Engineer: An arginine lies among the leucines and other nonpolar side chains at this helical site on RecO, a DNA repair protein from Sphingomonadales. Our binder is a nanobody, numbered sequentially rather than by an antibody scheme.

The target is: MQLTDTALILSALPHGETGAVVRVLTADHGLRAGFVAGGRGRTLRPVLQPGNRVAVSLRGRAASQLPSMTLELLQSRALLAFDPTSAAALDWLTRLTAATLPEADAHPALFTALDGVLNAMDGPIAGWAMGIPRYELLLLTELGFGLDLTTCALTGVREGLAFVSPNSGRAVSAAAVAGTDYRDKLLPLPAFLLTGGSATTDQLGAALRLTAHFLPRLPGLPDQKMRERVLRDLASGG

The starting nanobody is: QVQLVETGGGLVQPGGSLRLSCTASGFIVWLYEMTWYRQAPGKQRELVAVINGFFNVENYTDSVRGRFTISRDNTKNMVYLQMNSLKPEDTAVYYCNVYRGKSWGQGTQVTVSS

This is the structural model for those sequences.
């Protein structure tokens, strides 16, 4: 196997005396793992930090063998580690991706979305936190566990979608359940998830609770401690 | 099933305007990066405009920058290309796309002639 691509570092784990097994999300070739000789050394350790964008080359004889990986840093995200909330979000998104995404299947939409959210983290939390539930929804969709948010499950209308059924993941219009006890059993669907744009703190909280309900559909879902840290920081600082 | 349907093409004089529409089904437009491409007779398809789904970041190829605007209406699950100050070299079949070329519609013909 030989390939070259642009990629995002998801994880780097010690292997042997000086090397590392590195997992990356490539732009066009899916999630890939490889061995980086000297990956724990002074030159490469800064390159292998989660969130960094790199040029990657993979070389190996068989698909079942761990290929040799070489890397060139394209964009460092090391500065995100200095803000605890950004660091927690970075940790959550990279671990979520690495833990749930199968190897090799191409997911260019996930690469573009993850790279974009990480770019936005250079700014205030109000400008990027909405990217978390959007990324989570995209991941669910790409892996075949997506929600159906295009029409109301009860009436088929496209307008006034305000809720999601926790059982089916299908949208429900406000009109379809107005004045019913059933409305109280539904998860709120904040408008910004449908229309784009900015989110209030309350809308963002509702979106994060909505995606939290569906994330367990993903095989291999990692612990959510860093996600919970981001939620707490949003609630306390706004 | 992902489906993309382009409409709004036609014949227009140089300097004129057209608005192309792309109706998407089988996926949620704002979750994805959406693109417009065009293909002139005898040429390769070329990128025209891109809109990022998460933060509404727009990018354009140099030949259309300032004249074309990509946009979307997420409630209708639609993407648009507003084309102003049209030139004969803009004559092409226009396609909307998701997944960087993996899902194509039929396209819509734009012809700019005096």
């Amino acid at each position: 196997m030989q390939l070259t691509d642009t990629a995002l570092i998801l994880s780097a784990l010690p292997h042997g005396e000086t090397g590392a097994v590195v997992r990356v999300l490539t732009a066009d070739h899916g999630l890939r793992a490889g061995f980086v000789a000297g990956g724990r050394g002074r030159t490469l350790r800064p390159v292998l930090q989660p969130g960094n964008r790199v040029a990657v080359s993979l070389r190996g004889r068989a698909a079942s063998q761990l290929p040799s990986m070489t890397l060139e840093l394209l964009q460092s995200r090391a500065l995100l580690a200095f803000d605890p909330t950004s660091a927690a979000a970075l940790d959550w998104l990279t671990r979520l991706t690495a833990a749930t995404l199968p190897e090799a299947d191409a997911h260019p939409a996930l690469f573009t979305a993850l790279d974009g959210v990480l770019n936005a983290m250079d700014g205030p939390i109000a400008g990027w936190a909405m990217g978390i539930p959007r990324y989570e929804l995209l991941l669910l969709t790409e892996l075949g566990f997506g929600l159906d948010l295009t029409t109301c499950a009860l009436t088929g209308v496209r307008e006034g979608l305000a809720f999601v059924s926790p059982n089916s993941g299908r949208a429900v219009s406000a009109a379809a359940v107005a004045g019913t006890d059933y409305r109280d059993k539904l998860l709120p669907l904040p408008a910004f998830l449908l229309t784009g744009g900015s989110a209030t703190t309350d809308q963002l909280g509702a979106a994060l609770r909505l995606t939290a309900h569906f994330l367990p559909r993903l095989p291999g879902l990692p612990d959510q401690k860093m996600r919970e840290r981001v939620l707490r920081d949003l609630a306390s600082g706004g | 099933q992902v489906q993309l349907v382009e409409t709004g093409g036609g014949l227009v004089q140089p300097g004129g305007s057209l608005r192309l529409s792309c109706t998407a089904s089988g996926f949620i437009v704002w979750l994805y990066e959406m693109t417009w491409y065009r293909q002139a007779p005898g040429k390769q398809r070329e990128l025209v405009a891109v809109i990022n789904g998460f933060f509404n970041v727009e990018n354009y190829t140099d030949s259309v920058r300032g004249r074309f605007t990509i946009s979307r209406d997420n409630t209708k699950n639609m993407v648009y290309l507003q084309m102003n100050s049209l030139k004969p070299e803009d004559t092409a079949v226009y396609y909307c796309n998701v997944y960087r070329g993996k899902s194509w519609g039929q396209g819509t013909q734009v012809t700019v002639s005096s």

Analyst: That arginine is the target's Arg134, which offers both hydrogen bonds and a long stem to rest against. Every structure and binding effect here is predicted, with no nanobody made or assayed.

Engineer: What happens with Ile28Tyr/Leu31Tyr/Asn52Ile?

Analyst: This mutant scores far below the start, which remains the running best. Originally, CDR1's Ile28 meets the target's Leu149, Leu31 meets its Leu137 and Leu138, and CDR2's Asn52 grazes its Thr112. The mutant cannot be placed reliably. Tyrosines may be too bulky for that leucine surface, but no mutation is isolated.

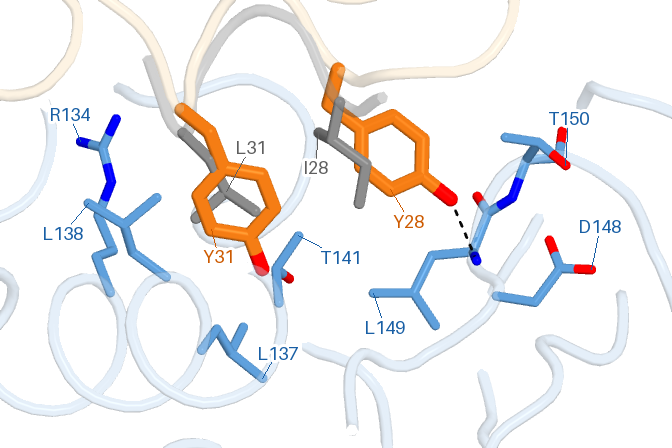
Leu31Tyr and Ile28Tyr near the target's Leu137, Leu138 and Leu149, with old side chains gray, new ones orange and target residues blue. In every panel, a dashed line is a polar contact in that particular model; the text follows the consensus of the predictions, so the two can differ.

Engineer: And Ile28Leu/Trp30Ser/Asn52Gln?

Analyst: Predicted binding is improved, and all three carry forward. In CDR1, Trp30 lay against the target's Arg134, Leu137, Leu193 and Leu194, hydrogen bonding to the backbone of the last two. Ser30 keeps the Leu194 bond, touches Thr195 and bonds to Arg134 through its own backbone, while the binder's Phe54 loses such a bond. Leu28 extends to the target's Thr150 and Leu194, and Gln52 rests on its Thr112. The credit can't be divided from this mutant alone.

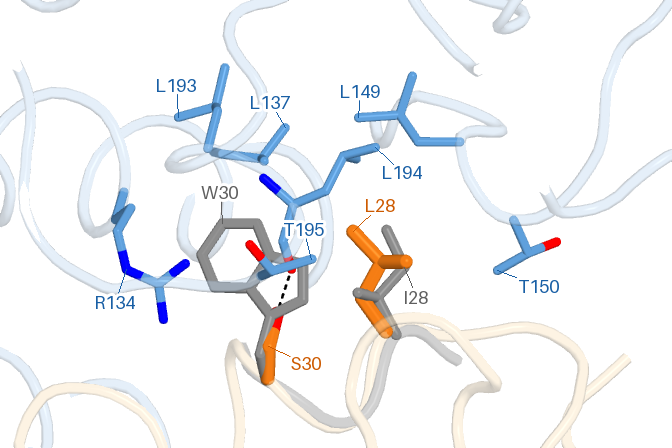
Trp30Ser and Ile28Leu with the target's Arg134, Leu149, Leu194 and Thr195.

Engineer: What about Ser30Ile/Tyr32Leu/Glu33Lys, all in CDR1?

Analyst: It is expected to be a far weaker binder, with no dependable pose, so we drop it. Ser30's hydroxyl goes, as does Tyr32's ring, which covered the target's Ala109 and Leu138 and hydrogen bonded to its Glu142. The charge beside the target's Thr112 also reverses. Any of these could be responsible.

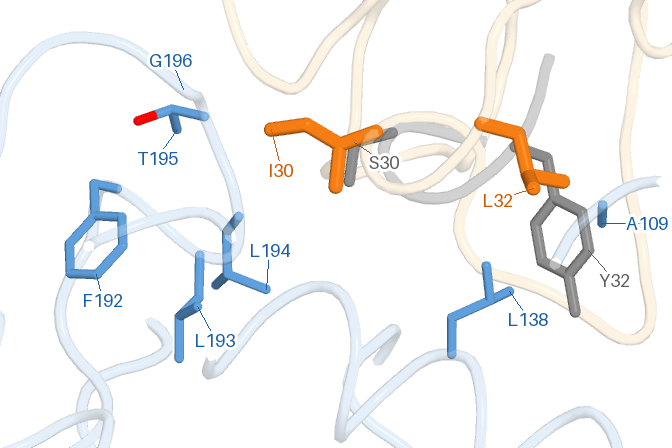
Ser30Ile and Tyr32Leu near the target's Ala109, Leu138 and Leu194.

Engineer: How does Glu33Asp fare?

Analyst: It is computed to be favorable and joins the running best. Glu33 merely leaned on the target's Thr112, whereas Asp33 hydrogen bonds to it, although the binder's Gln52 loses touch with that threonine. The shorter side chain probably holds its carboxylate at a better distance from the hydroxyl.

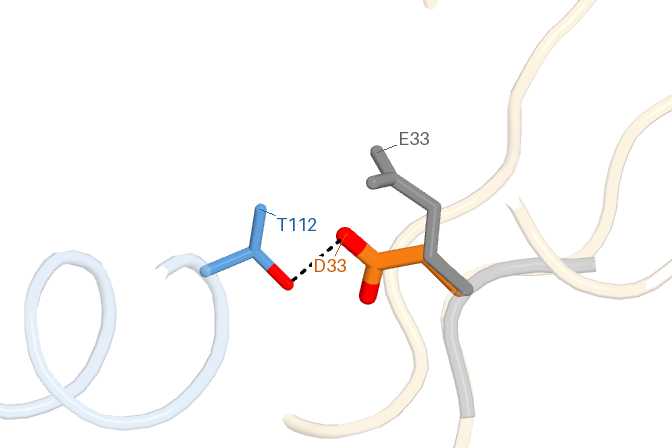
Glu33Asp beside the target's Thr112.

Engineer: What does Asn56Gly do in CDR2?

Analyst: Predicted binding is essentially unchanged, so Asn56 stays. Neither residue has a lasting contact with the target, which may explain why the side chain isn't missed.

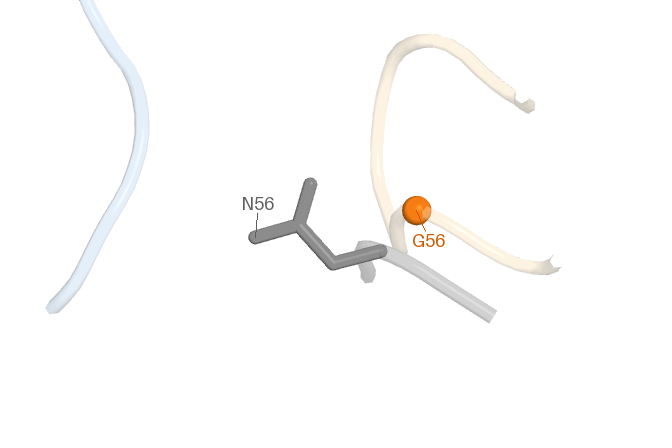
Asn56Gly, with no target residue near enough to draw.

Engineer: And Leu28Ile/Ser30Trp/Asp33Glu, restoring those starting residues?

Analyst: That scores far below the running best and is set aside. Ile28 only brushes the target's Thr150. Trp30 lies on its Leu193 and Leu194 without Ser30's hydrogen bonds, and Glu33 gives up the bond to Thr112. The binder's Phe54 regains its backbone bond to Arg134, apparently too little to compensate.

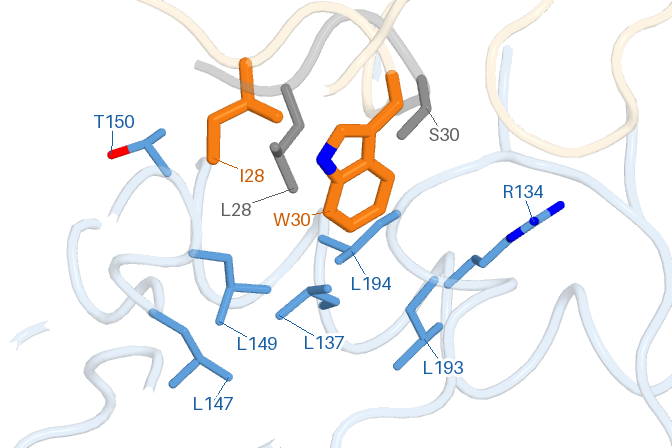
Ser30Trp and Leu28Ile near the target's Arg134, Leu149, Leu193 and Leu194.

Engineer: What about Phe54Gln in CDR2?

Analyst: The mutant is predicted to bind more weakly, so Phe54 remains. Its ring fills a patch formed by the target's Ala113, Val117, Gly131, Arg134, Tyr135 and Leu138. Glutamine reaches only Ala113 and Val117. A flexible polar amide seems a poor substitute for a broad nonpolar face there.

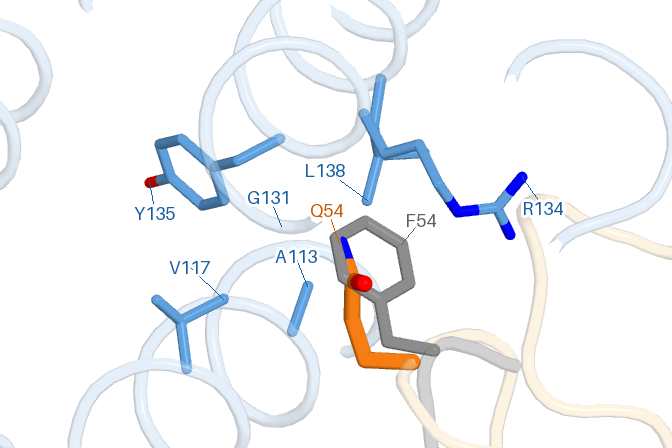
Phe54Gln among the target's Ala113, Val117, Arg134, Tyr135 and Leu138.

Engineer: And Val29Phe in CDR1?

Analyst: This is expected to be a stronger binder, and it becomes the running best. Neither side chain touches the target consistently, so direct contacts don't explain it. However, neighboring Leu28 now reaches the target's Leu137, and Ser30 adds a side-chain hydrogen bond to Arg134. The ring may be shaping the loop from within.

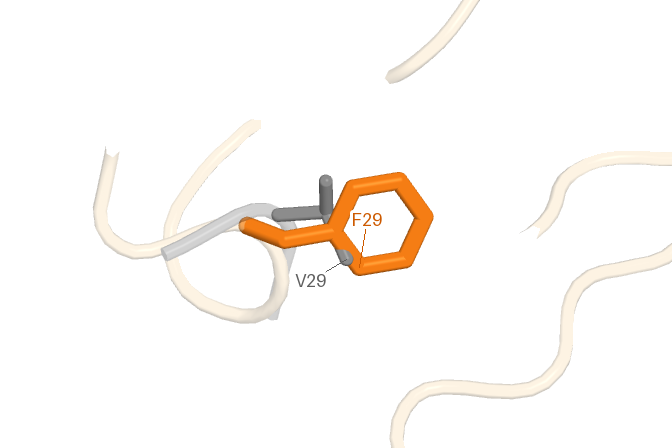
Val29Phe, with no target residue in drawing range.

Engineer: What does Leu28Ile do by itself?

Analyst: It scores about level with the running best, and we keep leucine. Both isomers sit against the target's Leu137 and Leu149, so the position of the branch appears unimportant.

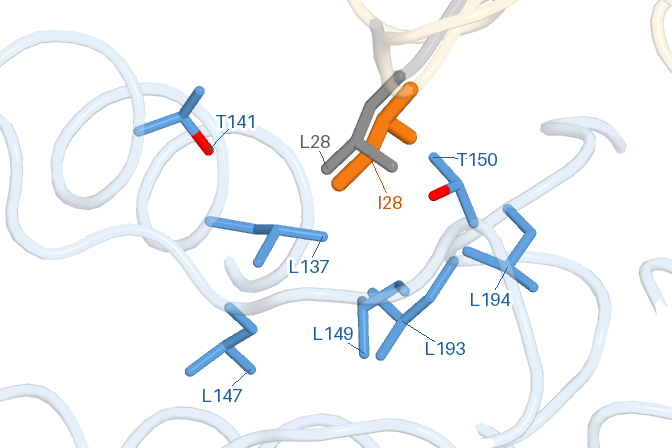
Leu28Ile beside the target's Leu137 and Leu149.

Engineer: And Gln52Asn in CDR2?

Analyst: Predicted binding hardly moves, and Gln52 is retained. By now glutamine has no persistent target contact, and asparagine only skims the target's Thr112. Neither amide seems to contribute much.

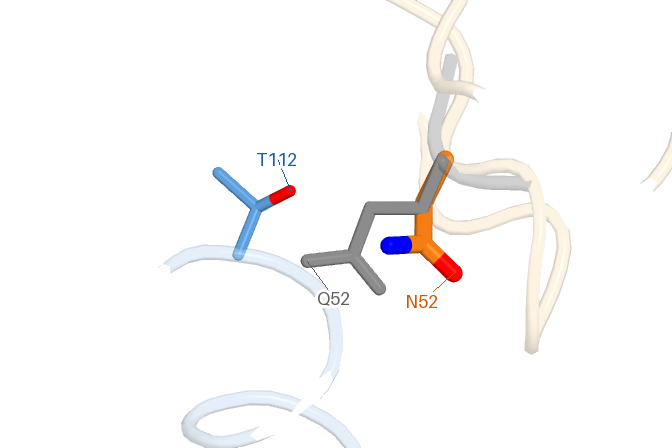
Gln52Asn near the target's Thr112.

Engineer: How about Ser30Trp alone?

Analyst: It is computed to be strongly unfavorable, so serine stays. Trp30 spreads over the target's Arg134 and Leu193 through Gly196, bonding to the backbone of Leu193 and Leu194. But Ser30's hydrogen bonds to Arg134 disappear. Elsewhere on the binder, Leu31 and Gly53 lose hold of that arginine, and Phe54 leaves the target's Gly131. I infer that the bulky ring gains its own contacts at its neighbors' expense.

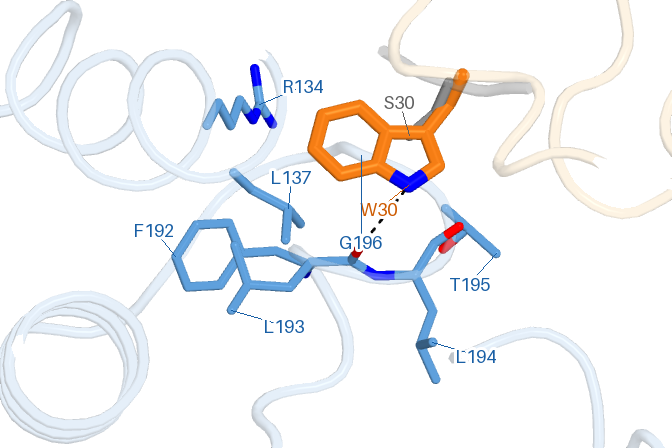
Ser30Trp with the target's Arg134 and Leu193 through Gly196.

Engineer: What happens with Tyr32Thr/Asp33Asn/Phe54His?

Analyst: Predicted binding is greatly reduced, and none of these is kept. No reliable pose emerges. Threonine is probably too short to replace Tyr32's bond to the target's Glu142, asparagine removes the charge facing its Thr112, and histidine brings polarity to Phe54's nonpolar patch. Their separate costs are unknown.

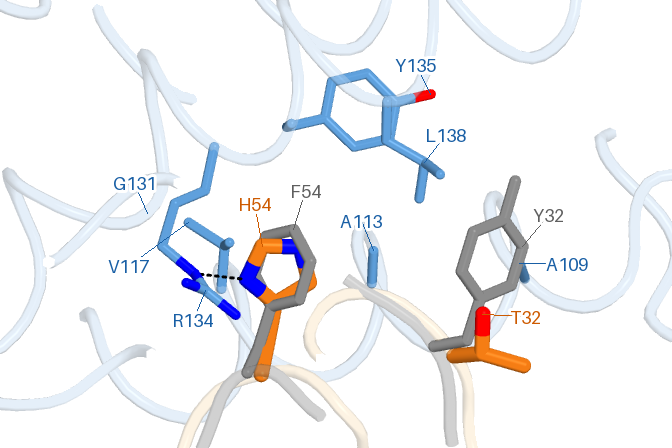
Phe54His and Tyr32Thr near the target's Ala109, Val117, Tyr135 and Leu138.

Engineer: And Tyr99Phe in CDR3?

Analyst: The mutation is computed to be roughly neutral, leaving Tyr99 in place. Tyrosine touches the target's Thr112, having bonded to Glu142 in the starting design, while phenylalanine holds no regular contact. The hydroxyl looks dispensable at this stage.

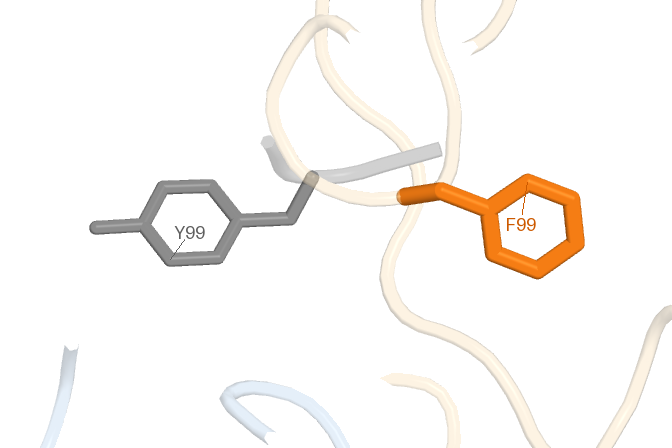
Tyr99Phe, with the old binder laid onto the new pose and no target residue close enough to draw.

Engineer: What about Phe54Lys?

Analyst: It is predicted to bind much more weakly and is discarded. The mutant has no trustworthy placement, so its contacts are unknown. Lysine would remove the ring and put a positive charge in a largely nonpolar patch beside the target's Arg134, which plausibly explains the drop.

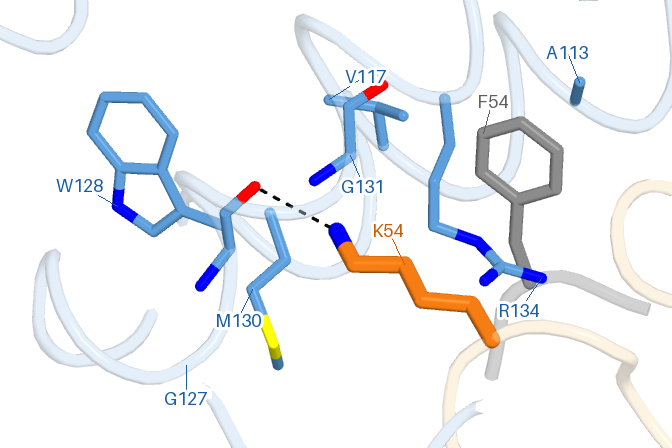
Phe54Lys near the target's Val117, Gly131 and Arg134.

Engineer: And Arg100Lys in CDR3?

Analyst: Predicted binding is about the same, so arginine stays. Either residue forms a salt bridge with the target's Asp28 and rests against its Pro108. Both supply a positive charge on a long arm, which seems sufficient.

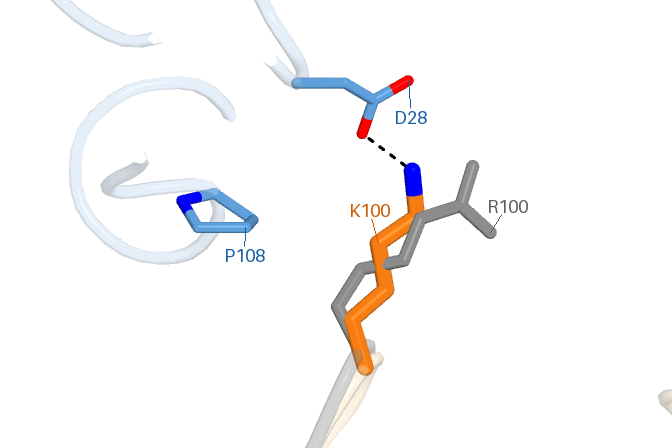
Arg100Lys beside the target's Asp28 and Pro108.

Engineer: How does Leu28Met fare?

Analyst: It scores alongside the running best, which keeps Leu28. Methionine covers the target's Leu137 and Leu149 just as leucine does, suggesting that this spot accepts various medium-sized nonpolar side chains.

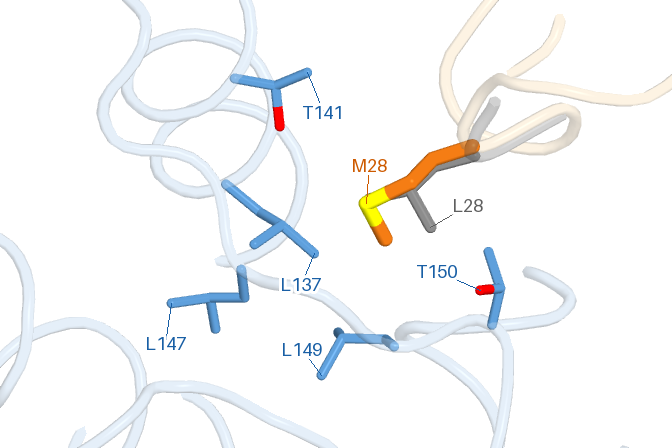
Leu28Met beside the target's Leu137 and Leu149.

Engineer: Which design comes out best overall?

Analyst: The one carrying Ile28Leu/Val29Phe/Trp30Ser/Glu33Asp/Asn52Gln. It scores far above the start, and its interface is predicted with confidence.

Its sequence is: QVQLVETGGGLVQPGGSLRLSCTASGFLFSLYDMTWYRQAPGKQRELVAVIQGFFNVENYTDSVRGRFTISRDNTKNMVYLQMNSLKPEDTAVYYCNVYRGKSWGQGTQVTVSS

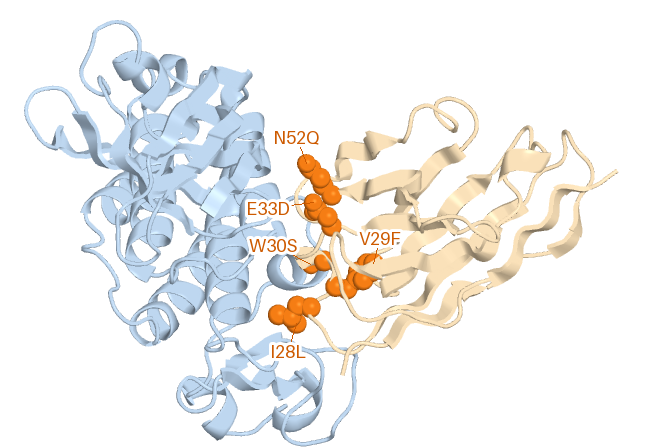
The final complex, with the target pale blue, the binder pale orange and side chains that differ from the start as orange spheres.

Engineer: So what does this target want from a binder?

Analyst: The predictions favor nonpolar cover around hydrogen bonds to the target's Arg134. On the binder, that means a small Ser30 bonding to the arginine and the Leu194 backbone, with Phe29 next door, and Phe54 filling the patch between the target's Val117 and Leu138. Asp33 suits the target's Thr112 better than glutamate does. Binder position 28 takes leucine, isoleucine or methionine, and position 100 takes arginine or lysine opposite the target's Asp28.

The binder's Leu31, Tyr32, Phe55 and framework Asn74 also line the interface, meeting the target's Leu137, Glu142, Val117 and Thr195 respectively, though no single mutation probes them. Binder positions 52, 56 and 99 tolerate the changes tried. The predictions argue against tryptophan at 30, glutamine or lysine at 54, and changing several contacting side chains at once in ways that strip out rings and hydrogen bonds.